The binder covers a largely helical surface of a glutaredoxin domain-containing protein from Micrococcales. Methionines and leucines give this surface a nonpolar character, while lysines, arginines, a histidine and an aspartate offer partners for polar side chains.

Target sequence: MTPPTTMLDIPRTAHAEPEITIYGPEQCPNCEKAMGLFDRNKIAYTKITIEPGDKDHRYITEELGYTAAPVIVLTFTSGANPHTVHWGGHRMDMLMATKSLVANIRAAAEAETADEAVPVSA

Starting design, a 76-residue minibinder: LSLAFKLFLKKKFRREWKEELKSFLEEARYMYKDGEEREEFKRELKELQRNFFRVELRDNGVKESGYEDLRKFIFN

Backbone model:
Amino acid sequence: MTPPTTMLDIPRTAHAEPEITIYGPEQCPNCEKAMGLFDRNKIAYTKITIEPGDKDHRYITEELGYTAAPVIVLTFTSGANPHTVHWGGHRMDMLMATKSLVANIRAAAEAETADEAVPVSA
Amino acid sequence: LSLAFKLFLKKKFRREWKEELKSFLEEARYMYKDGEEREEFKRELKELQRNFFRVELRDNGVKESGYEDLRKFIFN
């Protein structure tokens, strides 16, 4: 069994924004909380609506081992060590850590483009 | 405030905890709009206020005067 996921498993910054996948049933208030946070912060994600017994439901329950929606998977494909970070249920700490990560990535990207831009007033 | 979020601030954003707290309170306000979840959030925030004097929940969170006391609570 892998150790329980904590917010420390989410890096402070990364080279690129992770791919985000949200698994949950059609009626899922906690999925809506996660999607709302991502929407408010313009963070892209894919929602996969699951039904009992389908391949995606089997993936999150049998391979990942979660029993509570939403199940959220962050996929980090940039850099030397591709990997995923995932959790199940409503995890405010994980959502906030994800928001902060994306904000840091975007701030770094904006700093780089500002350095390359032609100087203008303000 | 959950223990997990307290540890998040303590370990990840030690120097920028004020901005992370404001961000957390803003998102919590949107997530816990009404019903029992809203009441539980309000109870947790009142407990935070009791521990950190003059911390007030408004549209965007915590007054400046409460930040140092909150920092001590989180990091002690």

The structures and binding effects described here are all computed predictions, with no measurements behind them.

At the start, the binder's first helix lays F24 against target M92 and M96, and M31 against target K33, L37 and M92. Between them, binder E27 pairs with target R40 and K99. Each round makes substitutions in the parent, the best binder so far, and is judged against it.

Round 1 makes K12W in the first helix, where the lysine has no steady contact with the target. The substitution is predicted to be tolerated, with binding about unchanged, and the parent is kept. The binder shifts on the target, but the tryptophan finds no lasting partner either, which probably explains why its large ring adds nothing.

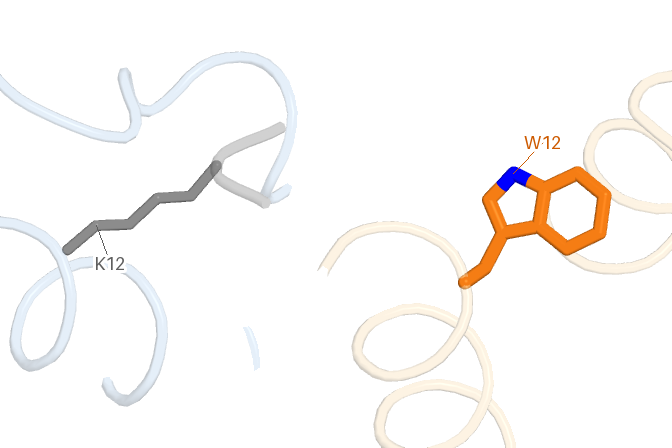
K12W, with the old binder laid onto the new pose, the old side chain gray and the new one orange; target residues, blue in the close-ups, are too distant to appear here. In every panel, a dashed line is a polar contact in that particular model; the description keeps to bonds found in a majority of the models.

Round 2 combines F8V+K12I+E27Y in the first helix. F8 rests on target M7, and K12 has no steady partner. E27 lies against target L37, M96 and K99, forms salt bridges with R40 and K99, and hydrogen-bonds to N41. The combination is predicted to be severely damaging, and the variant cannot be placed on the target with confidence. Removing a carboxylate from between basic side chains is a plausible cause, although its effect cannot be separated from the other substitutions.

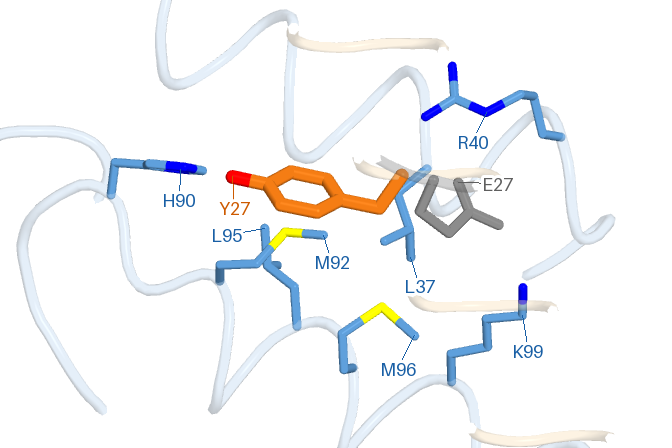
E27Y, with the variant laid onto the parent's pose, among target residues including L37, R40, M96 and K99.

Round 3 tests E56Q alone, at a second-helix position with no steady target contact. This variant is predicted to bind far better and becomes the parent. The glutamine has no steady partner either, but the binder settles differently: its E40 gains a salt bridge to target K33 and contact with H90, its E27 trades target M96 for M92, and its Y32 leaves target K33. The benefit appears indirect, and the contacts do not reveal why removing this charge moves the binder.

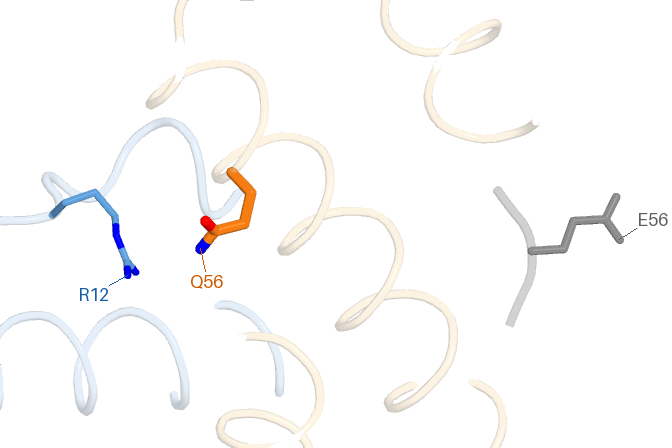
E56Q near target R12, with the old binder laid onto the new pose.

Round 4 introduces M31E+L48R+N51D. M31 covers target K33, L37 and M92. In the second helix, L48 lies against target M7, D93 and M96, while N51 touches M7 and hydrogen-bonds to D93. Together the substitutions are predicted to weaken binding greatly. E31 hydrogen-bonds to target H90 and keeps M92, but R48 retains only target M96, and D51 only target M7. Charged groups are costly to strip of water, so they probably suit this methionine-rich surface poorly, though no single substitution can be blamed.

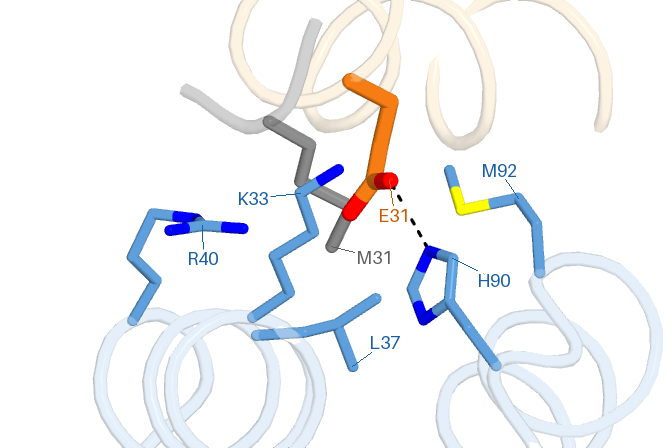
M31E beside target K33, L37, R40, H90 and M92.

Round 5 makes E20Y, replacing a first-helix glutamate that only grazes target M96 and S100. Much worse binding is predicted. The tyrosine does rest on M96, but binder E40 and E44 both lose contact with target H90, and binder E27 moves from target M92 to M96. Accommodating the rigid ring may cost more across the interface than the local contact repays.

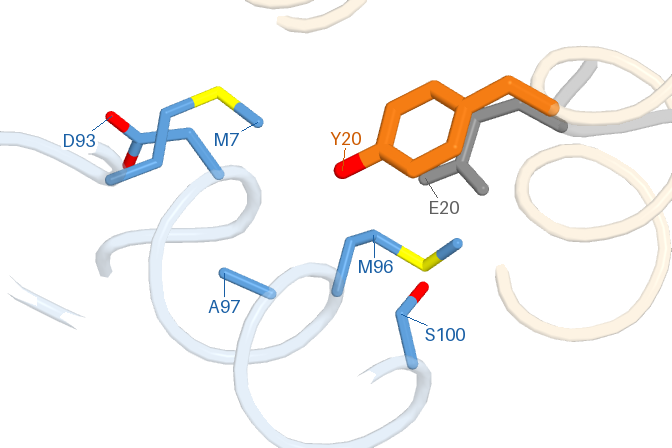
E20Y with target M7, D93, M96, A97 and S100.

Round 6 brings S23E+E44N+V55I. In the first helix, S23 hydrogen-bonds to target K99. In the second, V55 touches target M7 and L8, and E44 lies against target H90 and M92, bonding to the M92 backbone near the like charge of D93. The set is predicted to be harmful. E23 loses the bond to K99 despite its complementary charge, N44 keeps the backbone bond but loses H90, and I55 adds target R12. The lost contacts may outweigh both this addition and the relief of charge repulsion.

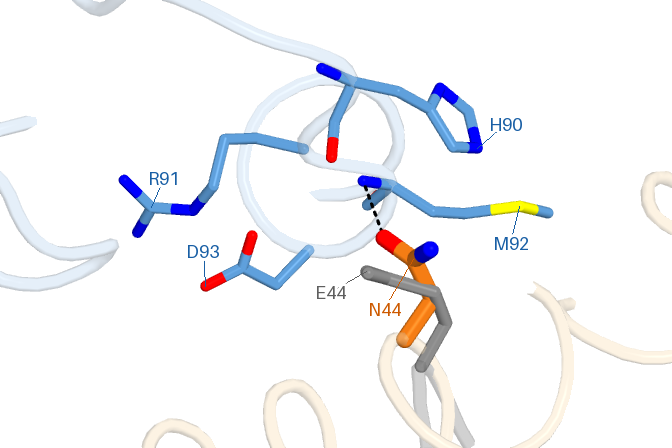
E44N beside target H90, R91, M92 and D93.

Round 7 changes neighbors in the second helix, N51L+F52V. N51 contacts target M7 and hydrogen-bonds to D93, whereas F52 merely brushes M7. The pair is predicted to be highly damaging. Neither new side chain holds a steady contact, and the binder shifts, bringing its S2, A4 and F5 against target D93, T6 and M7, respectively. The original pair may help to locate the second helix on the target.

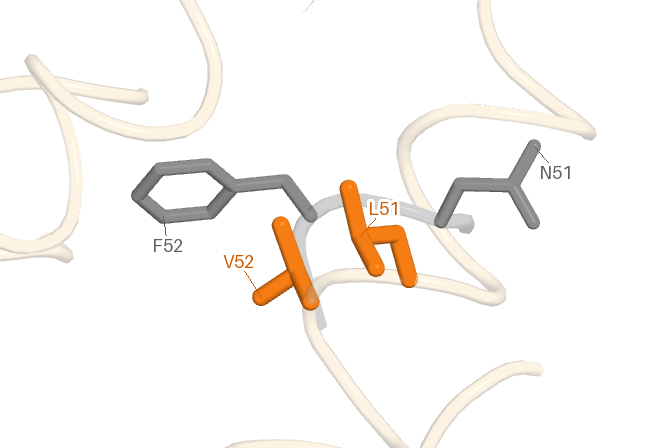
N51L+F52V, with the old binder laid onto the new pose and no target residue near enough to draw.

Round 8 tries F24W+Y30Q+D59E. F24 sits on target M92 and M96, Y30 leans on target R40, and D59, in the second helix, forms a salt bridge with target R12. The variant is predicted to bind worse. W24 reaches target M7, M96 and A97 and hydrogen-bonds to S100, but leaves M92. Q30 still touches R40, E59 loses the salt bridge, and binder E27 loses its own to target K99. The tryptophan's wider reach apparently fails to make up for these losses.

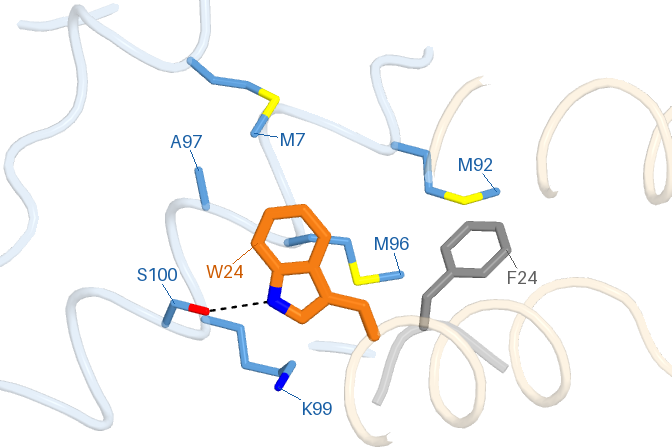
F24W among target M7, M92, M96, A97, K99 and S100.

Round 9 pairs E44Q+G66D. E44 contacts target H90 and M92 with its charge close to D93, and G66, in the third helix, has no steady target contact. The pair is predicted to be advantageous and joins E56Q in the parent. Q44 hydrogen-bonds to the backbones of both H90 and M92 while still lying against them. Binder Y32 regains target K33, although binder E40 loses its salt bridge there. Since D66 finds no partner, Q44 is the likelier contributor, though it is not tested alone: glutamine keeps glutamate's length, sheds the charge and can donate hydrogen bonds as well as accept them.

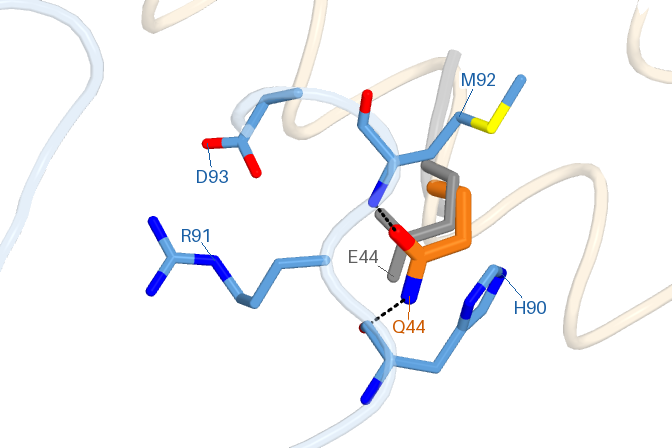
E44Q beside target H90, R91, M92 and D93.

Round 10 makes A28R, where a first-helix alanine lightly touches target M92. The substitution is predicted to weaken binding drastically, and no reliable bound arrangement emerges. The space beside M92 probably admits a methyl group much more readily than a long, charged side chain.

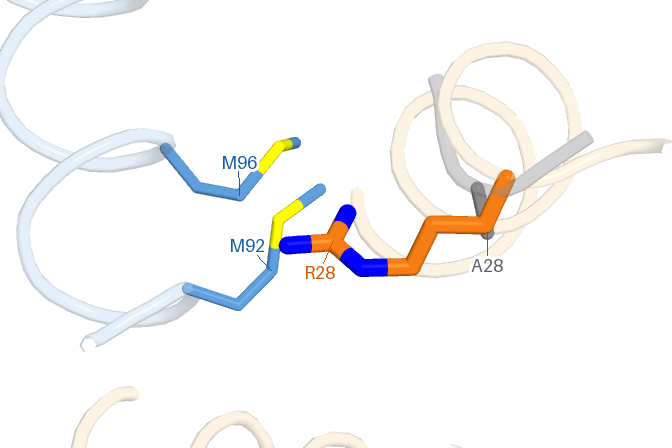
A28R near target M92 and M96, with the variant laid onto the parent's pose.

Round 11 combines E20F+M31E. E20 skims target M96 and S100, and M31 covers target K33, L37 and M92. The prediction is for far weaker binding. F20 meets target M7 and M96, while E31 keeps K33 and M92, adds a backbone hydrogen bond with K33 and forms a salt bridge to target R40, but loses L37. Either substitution could be responsible, since an aromatic ring at binder position 20 and a glutamate at 31 have each appeared in a poor variant already.

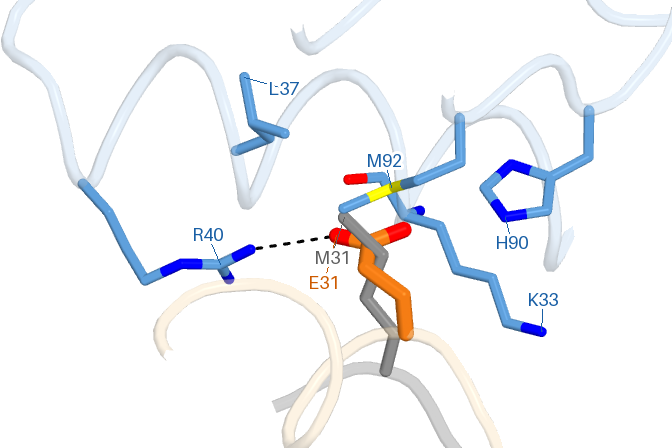
M31E with target K33, L37, R40, H90 and M92.

Round 12 introduces E27K+Q44L. E27 bridges target R40 and K99, bonds to N41 and touches L37 and M92, while Q44 holds the target backbone at H90 and M92. The pair is predicted to be very harmful, leaving the binder's placement uncertain. Lysine would bring positive charge to an already basic site, and leucine's side chain cannot hydrogen-bond, so both may contribute.

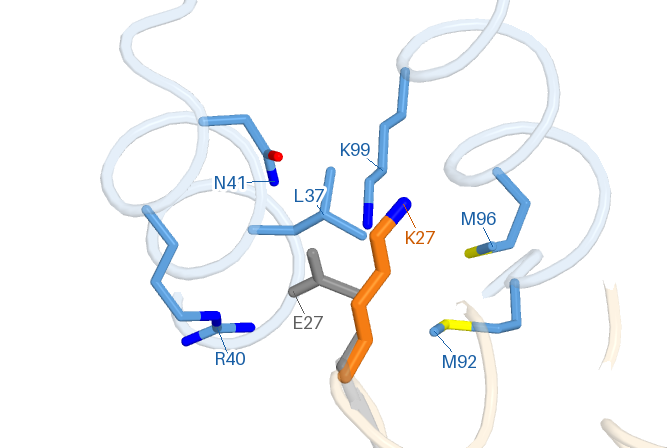
E27K, with the variant laid onto the parent's pose, near target residues including R40, N41 and K99.

Round 13 makes E37F+V55I in the second helix. E37 forms a salt bridge with target K33, and V55 rests on target M7 and L8. The variant is predicted to bind much worse. F37 has no steady partner, and although I55 keeps the valine's contacts, nearby binder R58 loses its hydrogen bond to the target L8 backbone. The missing salt bridge is a likely cost, and the extra bulk at position 55 may add to it.

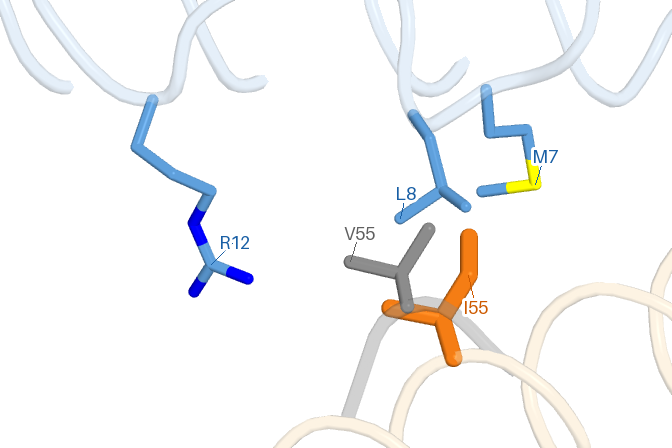
V55I beside target M7, L8 and R12.

Round 14 tests S23Q+A28L, replacing the serine that bonds to target K99 and the alanine that brushes target M92. Binding is predicted to weaken sharply. Q23 only skims target M96 and K99, L28 gains no firmer contact with M92, and the salt bridge from binder E37 to target K33 disappears. As with A28R, larger side chains may keep the first helix from seating closely.

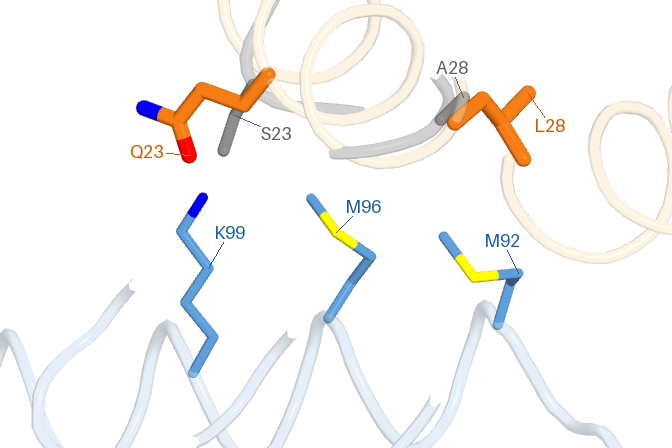
S23Q+A28L with target M92, M96 and K99.

Round 15 isolates Y30Q, at the tyrosine that leans on target R40. The substitution is predicted to be damaging. Glutamine still touches R40, and binder E20 gains polar contacts with target R12 and S100, but binder F24 and E27 leave target M92, and E27 loses its salt bridge to K99. That bridge also vanishes in round 8, suggesting that the tyrosine helps to hold this stretch of helix in position.

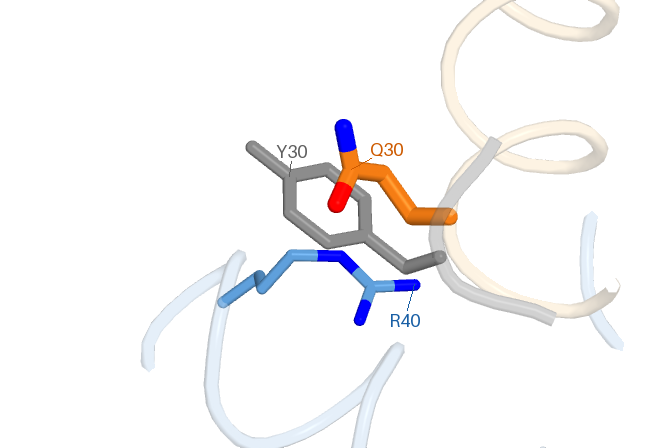
Y30Q beside target R40.

Round 16 pairs E20Q+Q44F. E20 grazes target M96 and S100, and Q44 bonds to the target backbone at H90 and M92. A large loss of binding is predicted. Q20 gains a hydrogen bond to S100, and F44 spreads over target H90, R91 and M92 without bonding to their backbone. Nonpolar contact here seems a poor replacement for the amide's hydrogen bonds, though Q20 may share the blame.

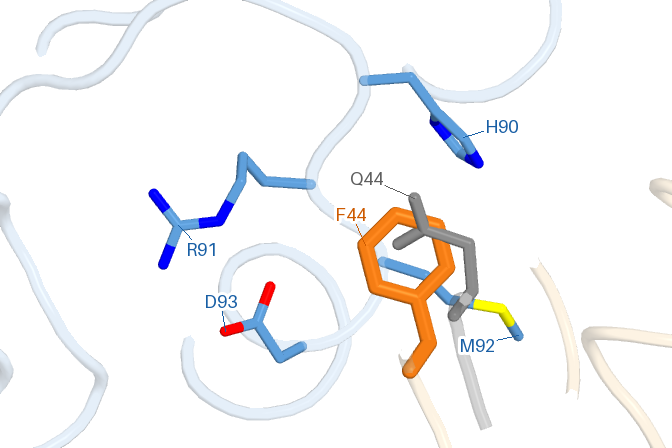
Q44F beside target H90, R91, M92 and D93.

Round 17 tries F24Y+Q44S. In this parent F24 rests on target M92, and Q44 engages target H90 and M92. The variant is predicted to bind worse. Y24 keeps M92 and adds target M96, whereas S44 makes no steady contact. Serine can hydrogen-bond, but is probably too short to reach the target backbone.

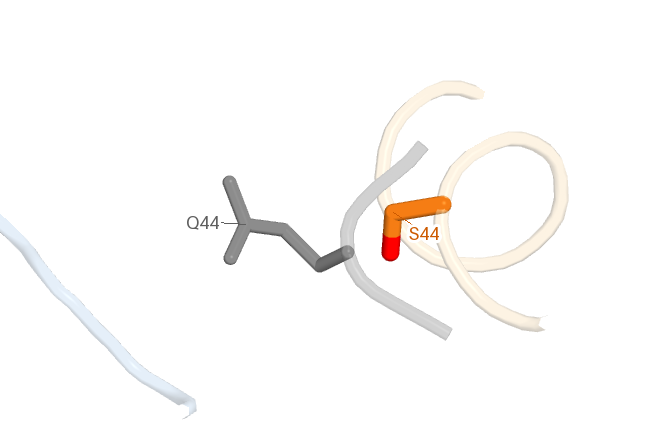
Q44S, with the old binder laid onto the new pose and no target residue near enough to draw.

Round 18 combines E20M+N51E+Q56E. E20 skims target M96 and S100, N51 touches target M7 and bonds to D93, and Q56 just reaches target R12. The set is predicted to strengthen binding and is carried forward. M20 rests on M96, perhaps fitting because it is more flexible than the rings tried there. E51 hydrogen-bonds to the M7 backbone and lies against M7 and D93, despite the latter's like charge. E56 forms a salt bridge with R12 that the same residue lacks in the starting design, so the value of this charge seems to depend on how the binder sits. The credit cannot be divided among the three.

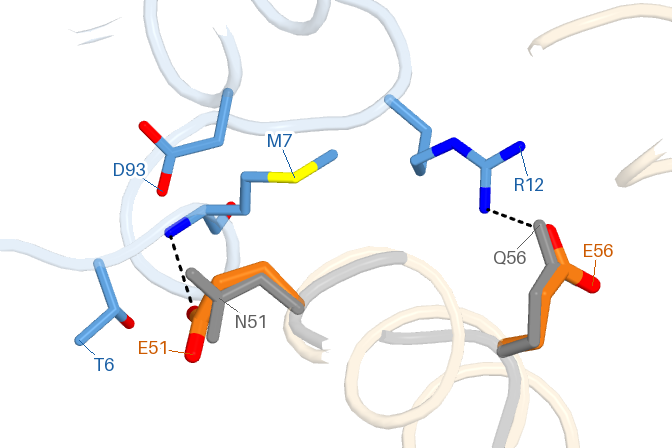
N51E+Q56E with target T6, M7, R12 and D93.

The round 18 variant is the best overall and is predicted to bind far better than the start, with a confidently modelled interface. It carries E20M+E44Q+N51E+G66D, position 56 having returned to glutamate.

Final sequence: LSLAFKLFLKKKFRREWKEMLKSFLEEARYMYKDGEEREEFKRQLKELQREFFRVELRDNGVKESDYEDLRKFIFN

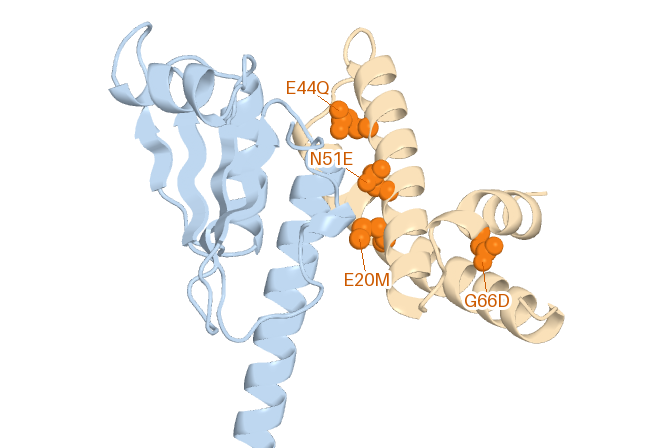
The whole final complex, with the target pale blue, the binder pale orange and the side chains that differ from the start as orange spheres.

Against this target, the predictions favor a nonpolar center with well-placed polar groups around it. Binder M20, F24, M31, L48 and V55 cover the target's M7, L8, L37, M92 and M96. Acidic side chains meet the basic ones: binder E27 with target R40 and K99, binder E37 with target K33, and binder E56 and D59 with target R12. At binder position 44 the preference is for glutamine, neutral and long enough to bond to the target backbone at H90 and M92. The first helix fares best with a small hydrogen-bonding serine at 23, alanine at 28 and tyrosine at 30.

The predictions disfavor tyrosine at binder position 20, arginine at 28 and glutamine at 30, each tested alone. Combined substitutions also argue, less directly, against charge at 31 or 48, larger residues at 23, and removal of the carboxylates at 27 and 37. A new local contact often comes with losses elsewhere, so the predictions favor side chains that fit while leaving both helices seated.